# Shaping a minibinder against a nucleotidyl transferase domain

A lone phenylalanine, flanked by a proline and a leucine, is the only aromatic residue in this binding site. Around it lie acidic side chains and a neighboring loop that carries an arginine. The target is a polymerase nucleotidyl transferase domain-containing protein from Chromatiaceae, possibly just one domain of it, and the binder is a 79-residue minibinder.

Target sequence: MSATLSIDPQQRELLLTLLRQWLPGTAVWAYGSRVNGTARPNSDLDLVAFAPPTRRQLLPAAREALDESNLPFLVDLHGWDELPARFHDNIRSNYVVLQAVGPPELQRQ

Starting binder: QSPPEAFLRILENIPGIDYKALAAAVEDDDVDEALELVEEIQEDPRFQKKVKQNGGKLQKYVKKFKKALKRRRRRLLLQ

Co-folded model of the target and the binder:
């Protein structure tokens, strides 16, 4: 699977640090324009978190932390179960993994 | 002062930025139009230059403004 996330390396490092801190143990994927190659400099970053019921309460604080960060674009973070079902197939067709739950070698499959 | 009002006052002080349509959309609570207009302002080279000049602080105001509008829109879609 080959997909490119359209953000600067320093922005990526900050993003990953925030996700690790505020959504520990939770898989997070990027999708949308910054993955599809259609992003503009001001485009939002679309994220989905695979938060089980026991972690869904983390989403509001994670959103706030991303909003208050020095990232120059809005991060639009949704839980997988919050998204309408029609979005799921589109996301599965083209995404970048930002945070994984399991070992990295499992991501290759 | 609310985040939308704070942002509009900042825009008022940036030469060459036409904020009047955005201000009208905010006053009318026209969320979709306001989001469309702020994205147009974000693409304006004069706005982009001002963002770079102030160390990114202006961009945080943009994020708060857009977030407030998107929260409003999300609630409308869920009703």
């Amino acid at each position: 699977m080959s997909a490119t996330l359209s953000i600067d390396p320093q922005q990526r490092e900050l993003l990953l640090t925030l996700l690790r801190q505020w959504l520990p143990g939770t898989a997070v994927w990027a999708y949308g324009s910054r993955v599809n190659g259609t992003a503009r400099p001001n485009s939002d970053l679309d994220l989905v978190a695979f938060a089980p019921p026991t972690r869904r309460q983390l989403l509001p604080a994670a959103r706030e932390a991303l909003d208050e960060s020095n990232l120059p674009f809005l991060v639009d973070l949704h839980g997988w179960d919050e998204l309408p079902a029609r979005f799921h197939d589109n996301i599965r067709s083209n995404y970048v993994v930002l945070q994984a739950v399991g070992p990295p070698e499992l991501q290759r499959q | 002062q609310s985040p939308p009002e704070a942002f509009l006052r900042i825009l008022e002080n940036i030469p060459g930025i036409d904020y009047k349509a955005l201000a009208a959309a905010v006053e009318d609570d026209d969320v979709d139009e306001a989001l469309e207009l702020v994205e147009e302002i974000q693409e304006d080279p004069r706005f982009q230059k001002k963002v770079k000049q102030n160390g990114g602080k202006l961009q945080k105001y943009v994020k708060k403004f857009k977030k407030a509008l998107k929260r409003r829109r999300r609630r409308l879609l869920l009703q």

Every structure and binding outcome here is computed, and none is measured. Each mutant is built on the running best and compared with it. Substitutions always refer to the binder, which meets the target through helices 3 and 5.

## The charged positions and their neighbors

Binder Asp44, in a loop, has no lasting target contact, while Lys64 on helix 5 forms a salt bridge with target Glu68. True or false: D44H/K64R is predicted to bind less tightly than the running best.

Prediction: False; binding is roughly equal. His44 also stays clear of the target, and Arg64 keeps the bridge, suggesting that either positive side chain serves. Neither substitution is kept.

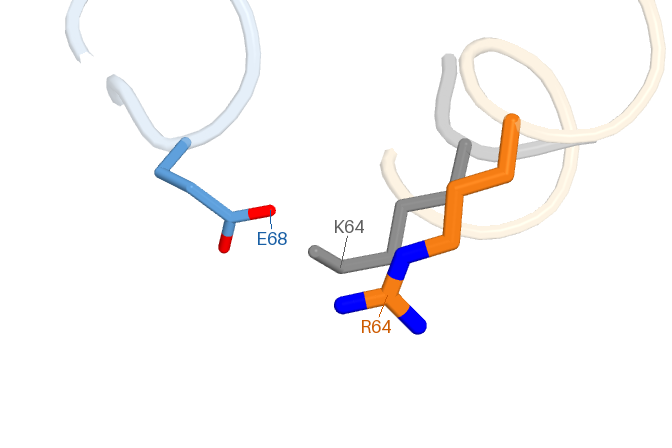
K64R beside target Glu68, with the old side chain gray, the new one orange and target residues blue. Only one of the repeated predictions is pictured each time, with dashes for its possible hydrogen bonds; the discussion ignores those that don't recur across predictions.

Binder Glu39, on helix 3, sits near the like charge of target Asp44. Is E39K a stronger or weaker binder in the model?

Prediction: Weaker. The mutant cannot be placed reliably on the target. Reversing the charge looks attractive, but target Arg40 is also nearby and may repel a lysine.

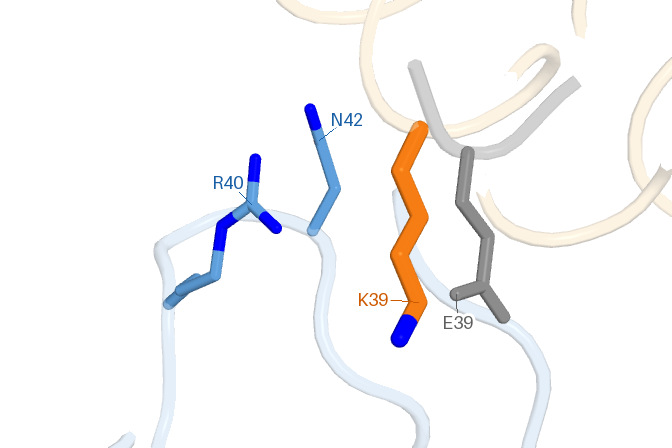
E39K near target Arg40 and Asn42.

Binder Lys66, on helix 5, forms a salt bridge with target Asp44. Would K66M disrupt predicted binding?

Prediction: Yes, binding is disrupted, and no dependable bound structure emerges. Methionine has similar reach but no charge, so the missing bridge is the likely cause.

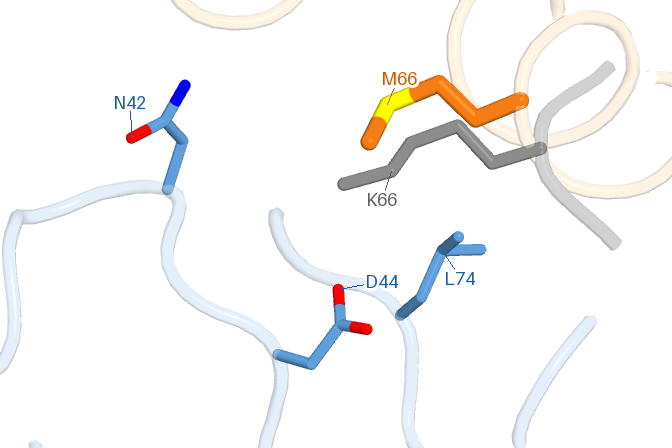
K66M with target Asn42, Asp44 and Leu74.

Q42L/K66E changes that same lysine along with helix 3's Gln42, which rests against target Asn42. With budget only for mutants expected to improve binding, does it qualify?

Prediction: It doesn't; binding drops sharply, and the placement is uncertain. Glu66 would plausibly repel target Asp44, though the leucine's share of the damage cannot be separated out.

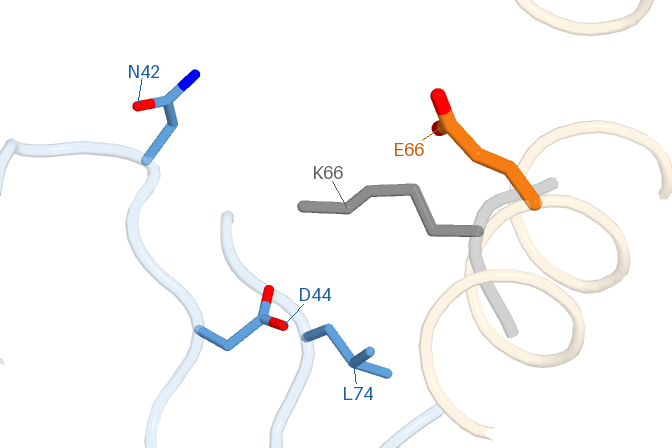
K66E with target Asn42, Asp44 and Leu74.

E39I takes away the binder's acid near target Asp44. Is the binder improved?

Prediction: It appears not; little changes. Ile39 only grazes target Arg40, and binder Lys66 gains a hydrogen bond to the backbone of target Asn42. Removing the charge seems insufficient by itself, and Glu39 stays.

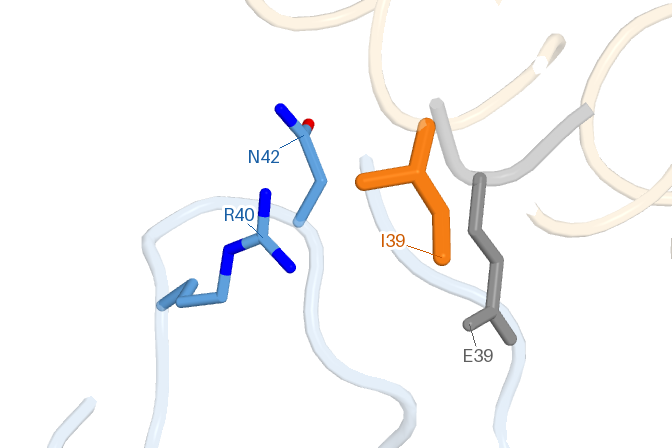
E39I near target Arg40 and Asn42.

## Helix 5 and the stretch from target Leu66 to Asp76

K64N replaces the lysine paired with target Glu68. Any predicted binding benefit?

Prediction: None; it is a liability, leaving the binding arrangement unresolved. Asparagine is short and neutral, so it probably cannot stand in for the charge that lysine and arginine both supply.

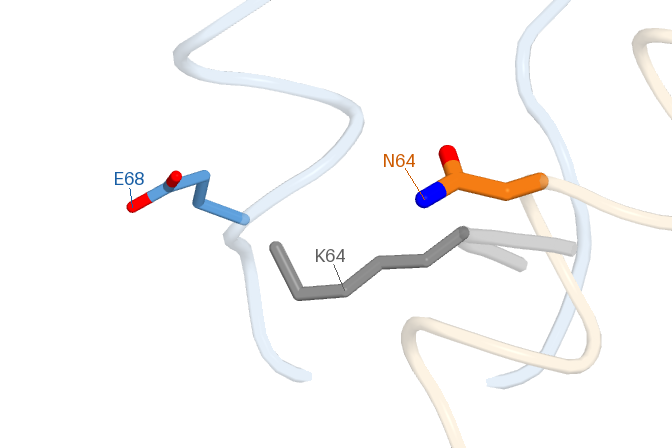
K64N beside target Glu68.

Binder Asp30 sits in a loop without steady target contact, and Lys67 on helix 5 leans against target Asp67. True or false: D30N/K67R is predicted to bind less tightly than the running best.

Prediction: False; it binds more tightly and becomes the running best. Arg67 forms salt bridges with target Asp67 and Asp76, lies against Leu74 and hydrogen-bonds to the Val75 backbone. Its broad guanidinium group suits several partners at once. Asn30 stays out of contact, so the arginine is the likelier contributor, although this pair cannot establish that.

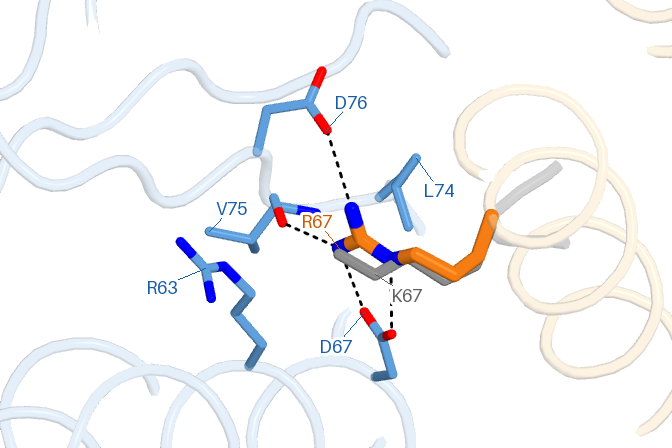
K67R among target Asp67, Leu74, Val75 and Asp76.

K64E reverses the binder charge that bridges to target Glu68. Is this mutant a stronger or weaker binder in the model?

Prediction: Weaker, with no trustworthy placement. One acid would now face another, probably turning attraction into repulsion.

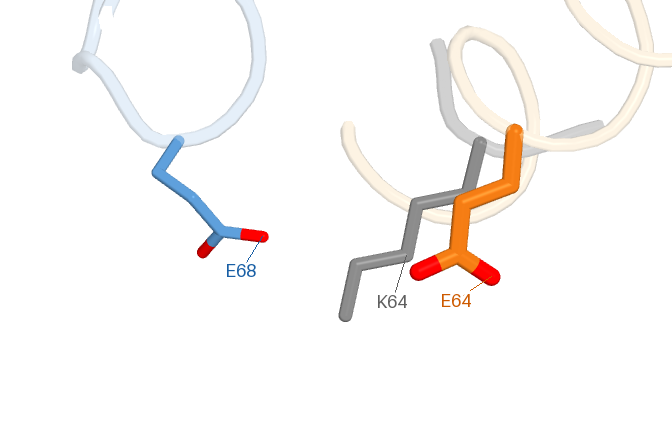
K64E beside target Glu68.

Binder Lys63, on helix 5, hydrogen-bonds to the backbone of target Leu66, Asp67, Ser69 and Leu71, and nestles against Asp67, Phe73 and Leu74. Would K63R disrupt predicted binding?

Prediction: Yes, binding is disrupted, and the model settles on no convincing complex. Backbone oxygens where a helix ends can cradle lysine's compact ammonium group. Arginine keeps the charge, but its wide, flat tip probably fits poorly.

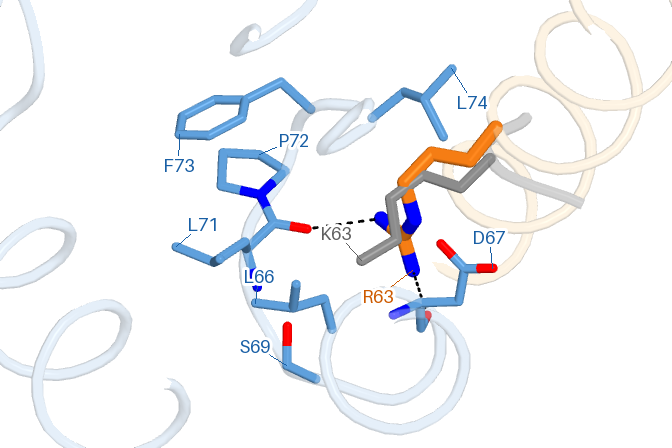
K63R in the pocket around target Leu66, Asp67, Ser69, Leu71 and Phe73.

## Where both helices meet the target's loops

Q42Y replaces the helix 3 glutamine that touches target Asn42. If only expected gains in binding earn a place in the budget, does it qualify?

Prediction: It qualifies; binding rises substantially, making this the running best. Tyr42 covers target Pro41 as well as Asn42, and aromatic rings often stack well against proline.

Helix 3 also engages more broadly: binder Glu36 bridges to target Arg40, Glu39 rests on that arginine, and Glu43 touches Pro41. The bridge from binder Lys64 to target Glu68 disappears, so it is apparently dispensable in this arrangement.

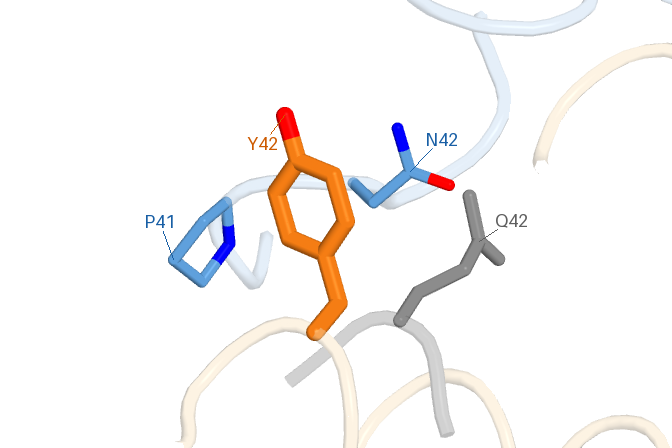
Q42Y against target Pro41 and Asn42.

K63V swaps out the lysine that bonds to the target backbone beside Phe73. Is the binder improved?

Prediction: It appears not; binding worsens greatly, and the mutant's position is in doubt. Valine is short and has no side-chain hydrogen bond donor, so it presumably leaves those backbone oxygens unserved.

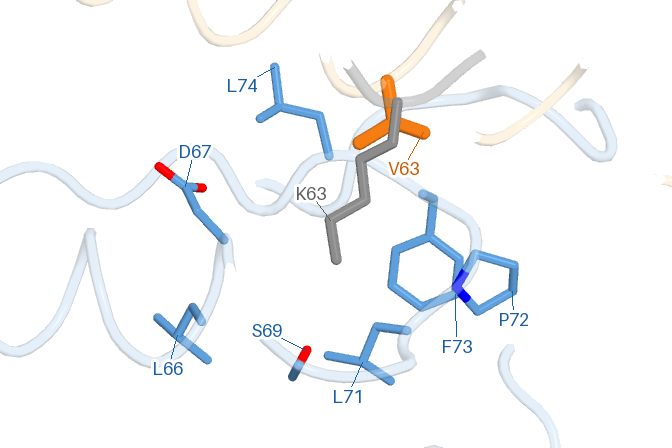
K63V near target Leu66, Asp67, Ser69, Leu71 and Phe73.

Binder Arg67 links target Asp67 and Asp76 while contacting Leu74 and the Val75 backbone. Any predicted binding benefit from R67K?

Prediction: None; it is a liability. Lys67 touches Leu74 and bridges to Asp67, but misses Asp76 and Val75. Binder Lys63 also loses its bond to the target's Leu66 backbone. With Asn30 still present, this comparison shows that the arginine itself matters, probably by spanning both acids.

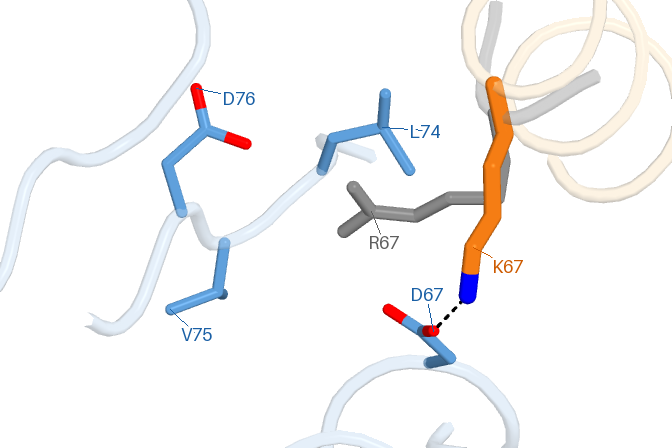
R67K among target Asp67, Leu74, Val75 and Asp76.

K63E puts an acid where the binder's lysine meets the target's backbone oxygens. True or false: it is predicted to bind less tightly than the running best.

Prediction: True, much less tightly, with no credible bound structure. A carboxylate would likely be repelled by those electron-rich oxygens.

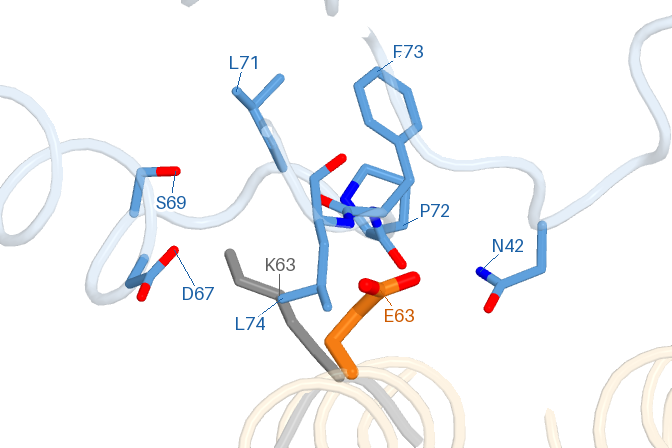
K63E laid onto the earlier design's pose, near target Asp67, Ser69, Leu71 and Phe73.

R67V puts a small hydrophobic residue in place of the arginine joining target Asp67 and Asp76. Is it a stronger or weaker binder in the model?

Prediction: Far weaker. Val67 still touches Asp67 and Leu74, but the salt bridges and backbone bond are gone, suggesting that packing alone is inadequate. On helix 3, Glu36 and Glu39 let go of target Arg40, and Glu39 trades its packing against target Asn42 for a hydrogen bond.

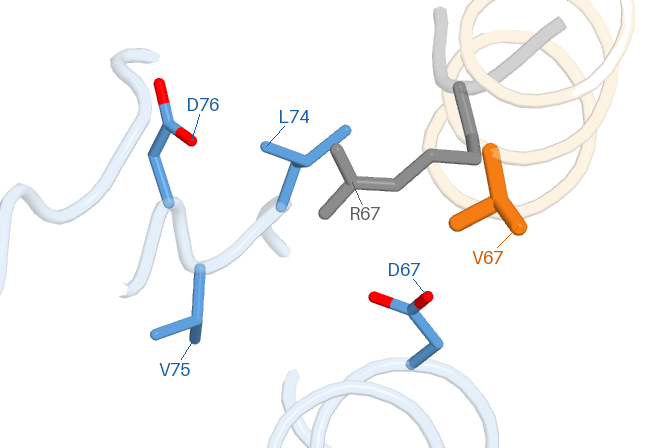
R67V among target Asp67, Leu74, Val75 and Asp76.

R67Q gives the same position between the target's acids a neutral, polar side chain. Would it disrupt predicted binding?

Prediction: Yes, severely. Gln67 manages only a hydrogen bond to target Asp67. It seems to lack both the charge and the reach this spot favors.

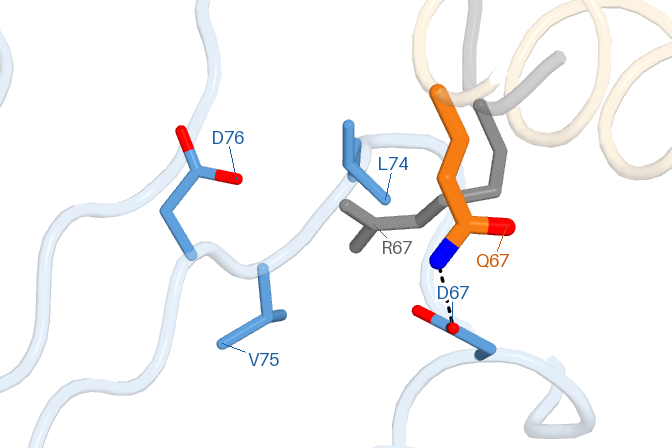
R67Q among target Asp67, Leu74, Val75 and Asp76.

## Helix 3, helix 5 and the outlying positions

In the running best, binder Glu39 lies against target Arg40 and Asn42. On a budget reserved for expected improvements in binding, does E39M qualify?

Prediction: It qualifies; binding goes up, and this becomes the running best. Met39 keeps both contacts and adds target Ser43, while binder Lys63 now also presses against target Leu71. A flexible, uncharged chain may follow this loop's surface more comfortably than an acid can.

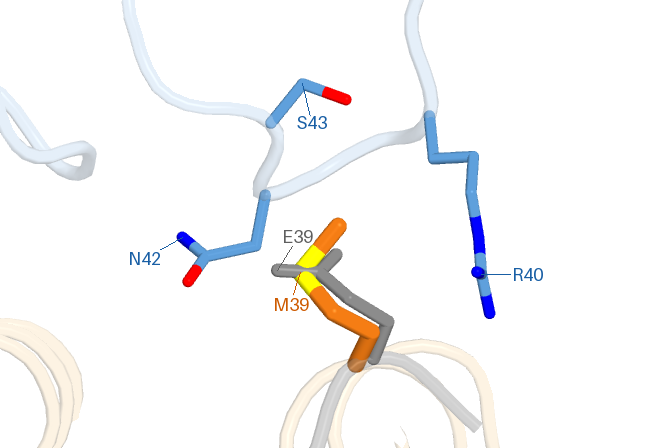
E39M against target Arg40, Asn42 and Ser43.

I17G/R67K changes binder Ile17, a loop residue with no steady target contact, and the arginine spanning target Asp67 and Asp76. Is the binder improved?

Prediction: It appears not; binding worsens a great deal. Lys67 again retains Asp67 and Leu74 but loses Asp76 and Val75. Gly17 makes no target contact. It might loosen the binder's fold, but it is never tested alone.

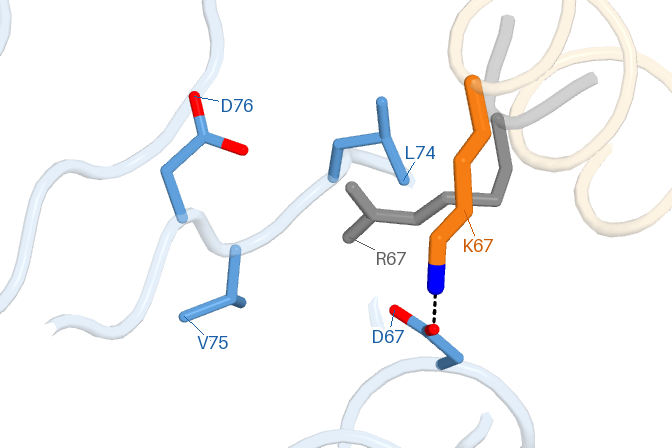
R67K among target Asp67, Leu74, Val75 and Asp76.

Binder Asp28, on helix 2, has no lasting contact with the target. Any predicted binding benefit from D28N?

Prediction: No benefit, no harm. Asn28 is equally uninvolved, and binder Lys63 loses its packing against target Leu71 at no evident cost. The substitution is not kept.

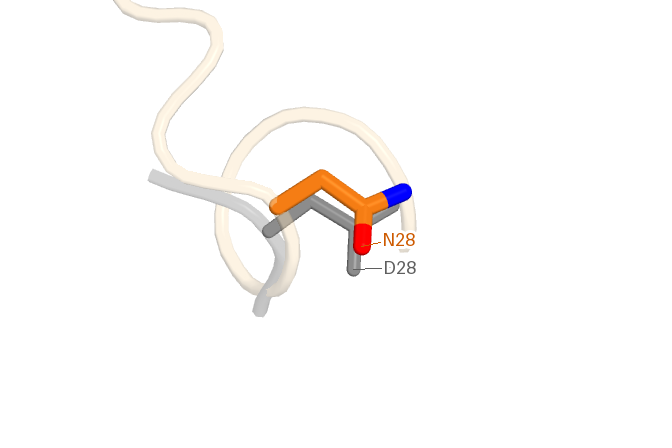
D28N, with no target residue close enough to be drawn.

Binder Met39 lies along target Arg40, Asn42 and Ser43. True or false: M39L is predicted to bind less tightly than the running best.

Prediction: False; binding is roughly equal. Leu39 holds on to Arg40 and Asn42, so the Ser43 contact seems unnecessary. Methionine stays.

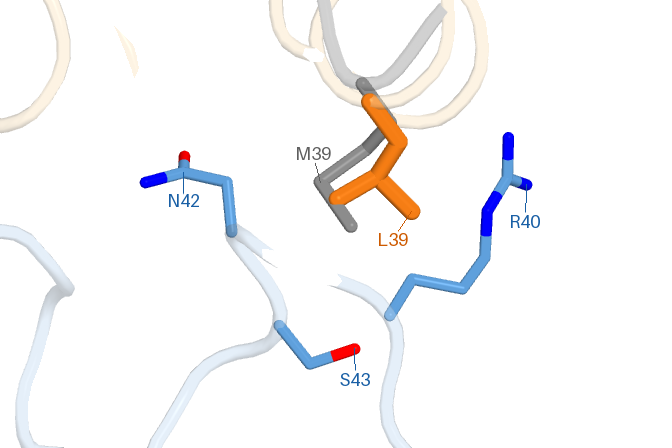
M39L against target Arg40, Asn42 and Ser43.

## What this target wants from a binder

The best design overall carries D30N/E39M/Q42Y/K67R. It is predicted to bind far better than the starting design, and its modelled interface is a confident one.

Final binder: QSPPEAFLRILENIPGIDYKALAAAVEDDNVDEALELVMEIYEDPRFQKKVKQNGGKLQKYVKKFKRALKRRRRRLLLQ

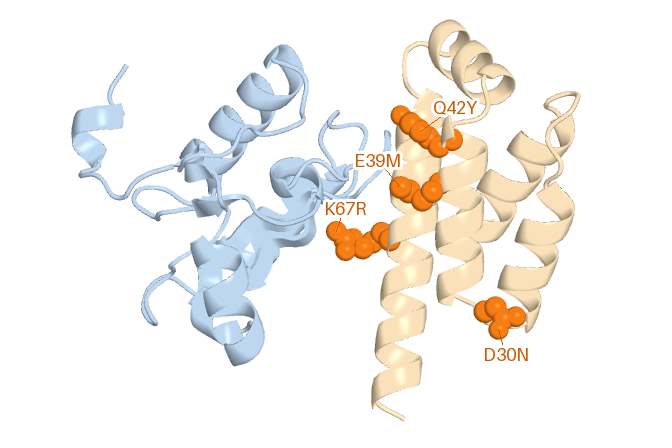
The final complex, with the target pale blue, the binder pale orange and side chains that differ from the start as orange spheres.

On helix 5, the predictions favor particular positive side chains. Position 63 wants lysine, which serves the backbone of target Leu66, Asp67, Ser69 and Leu71 beside Phe73. Position 67 wants arginine, which spans target Asp67 and Asp76 and reaches the Val75 backbone. Lys66 is worth keeping opposite target Asp44. Binder Lys70 also bridges to target Asp44 and Asp76, while Gln59 touches target Pro72 and Lys60 bonds to Asn70, though these positions are never varied.

On helix 3, they favor tyrosine at 42 over target Pro41 and Asn42, and methionine or leucine at 39 along Arg40 and Asn42. Isoleucine at 39 brings no gain, though it is tried only before the tyrosine arrives. Binder Glu36 and Glu43, both untested, pair with target Arg40.

The predictions argue against lysine at 39, removing the positive charge at 66, and replacing Lys63 or Arg67, even by swapping one basic residue for the other. Asparagine and glutamate at 64 also fare poorly, although that position's salt bridge is absent from the final complex.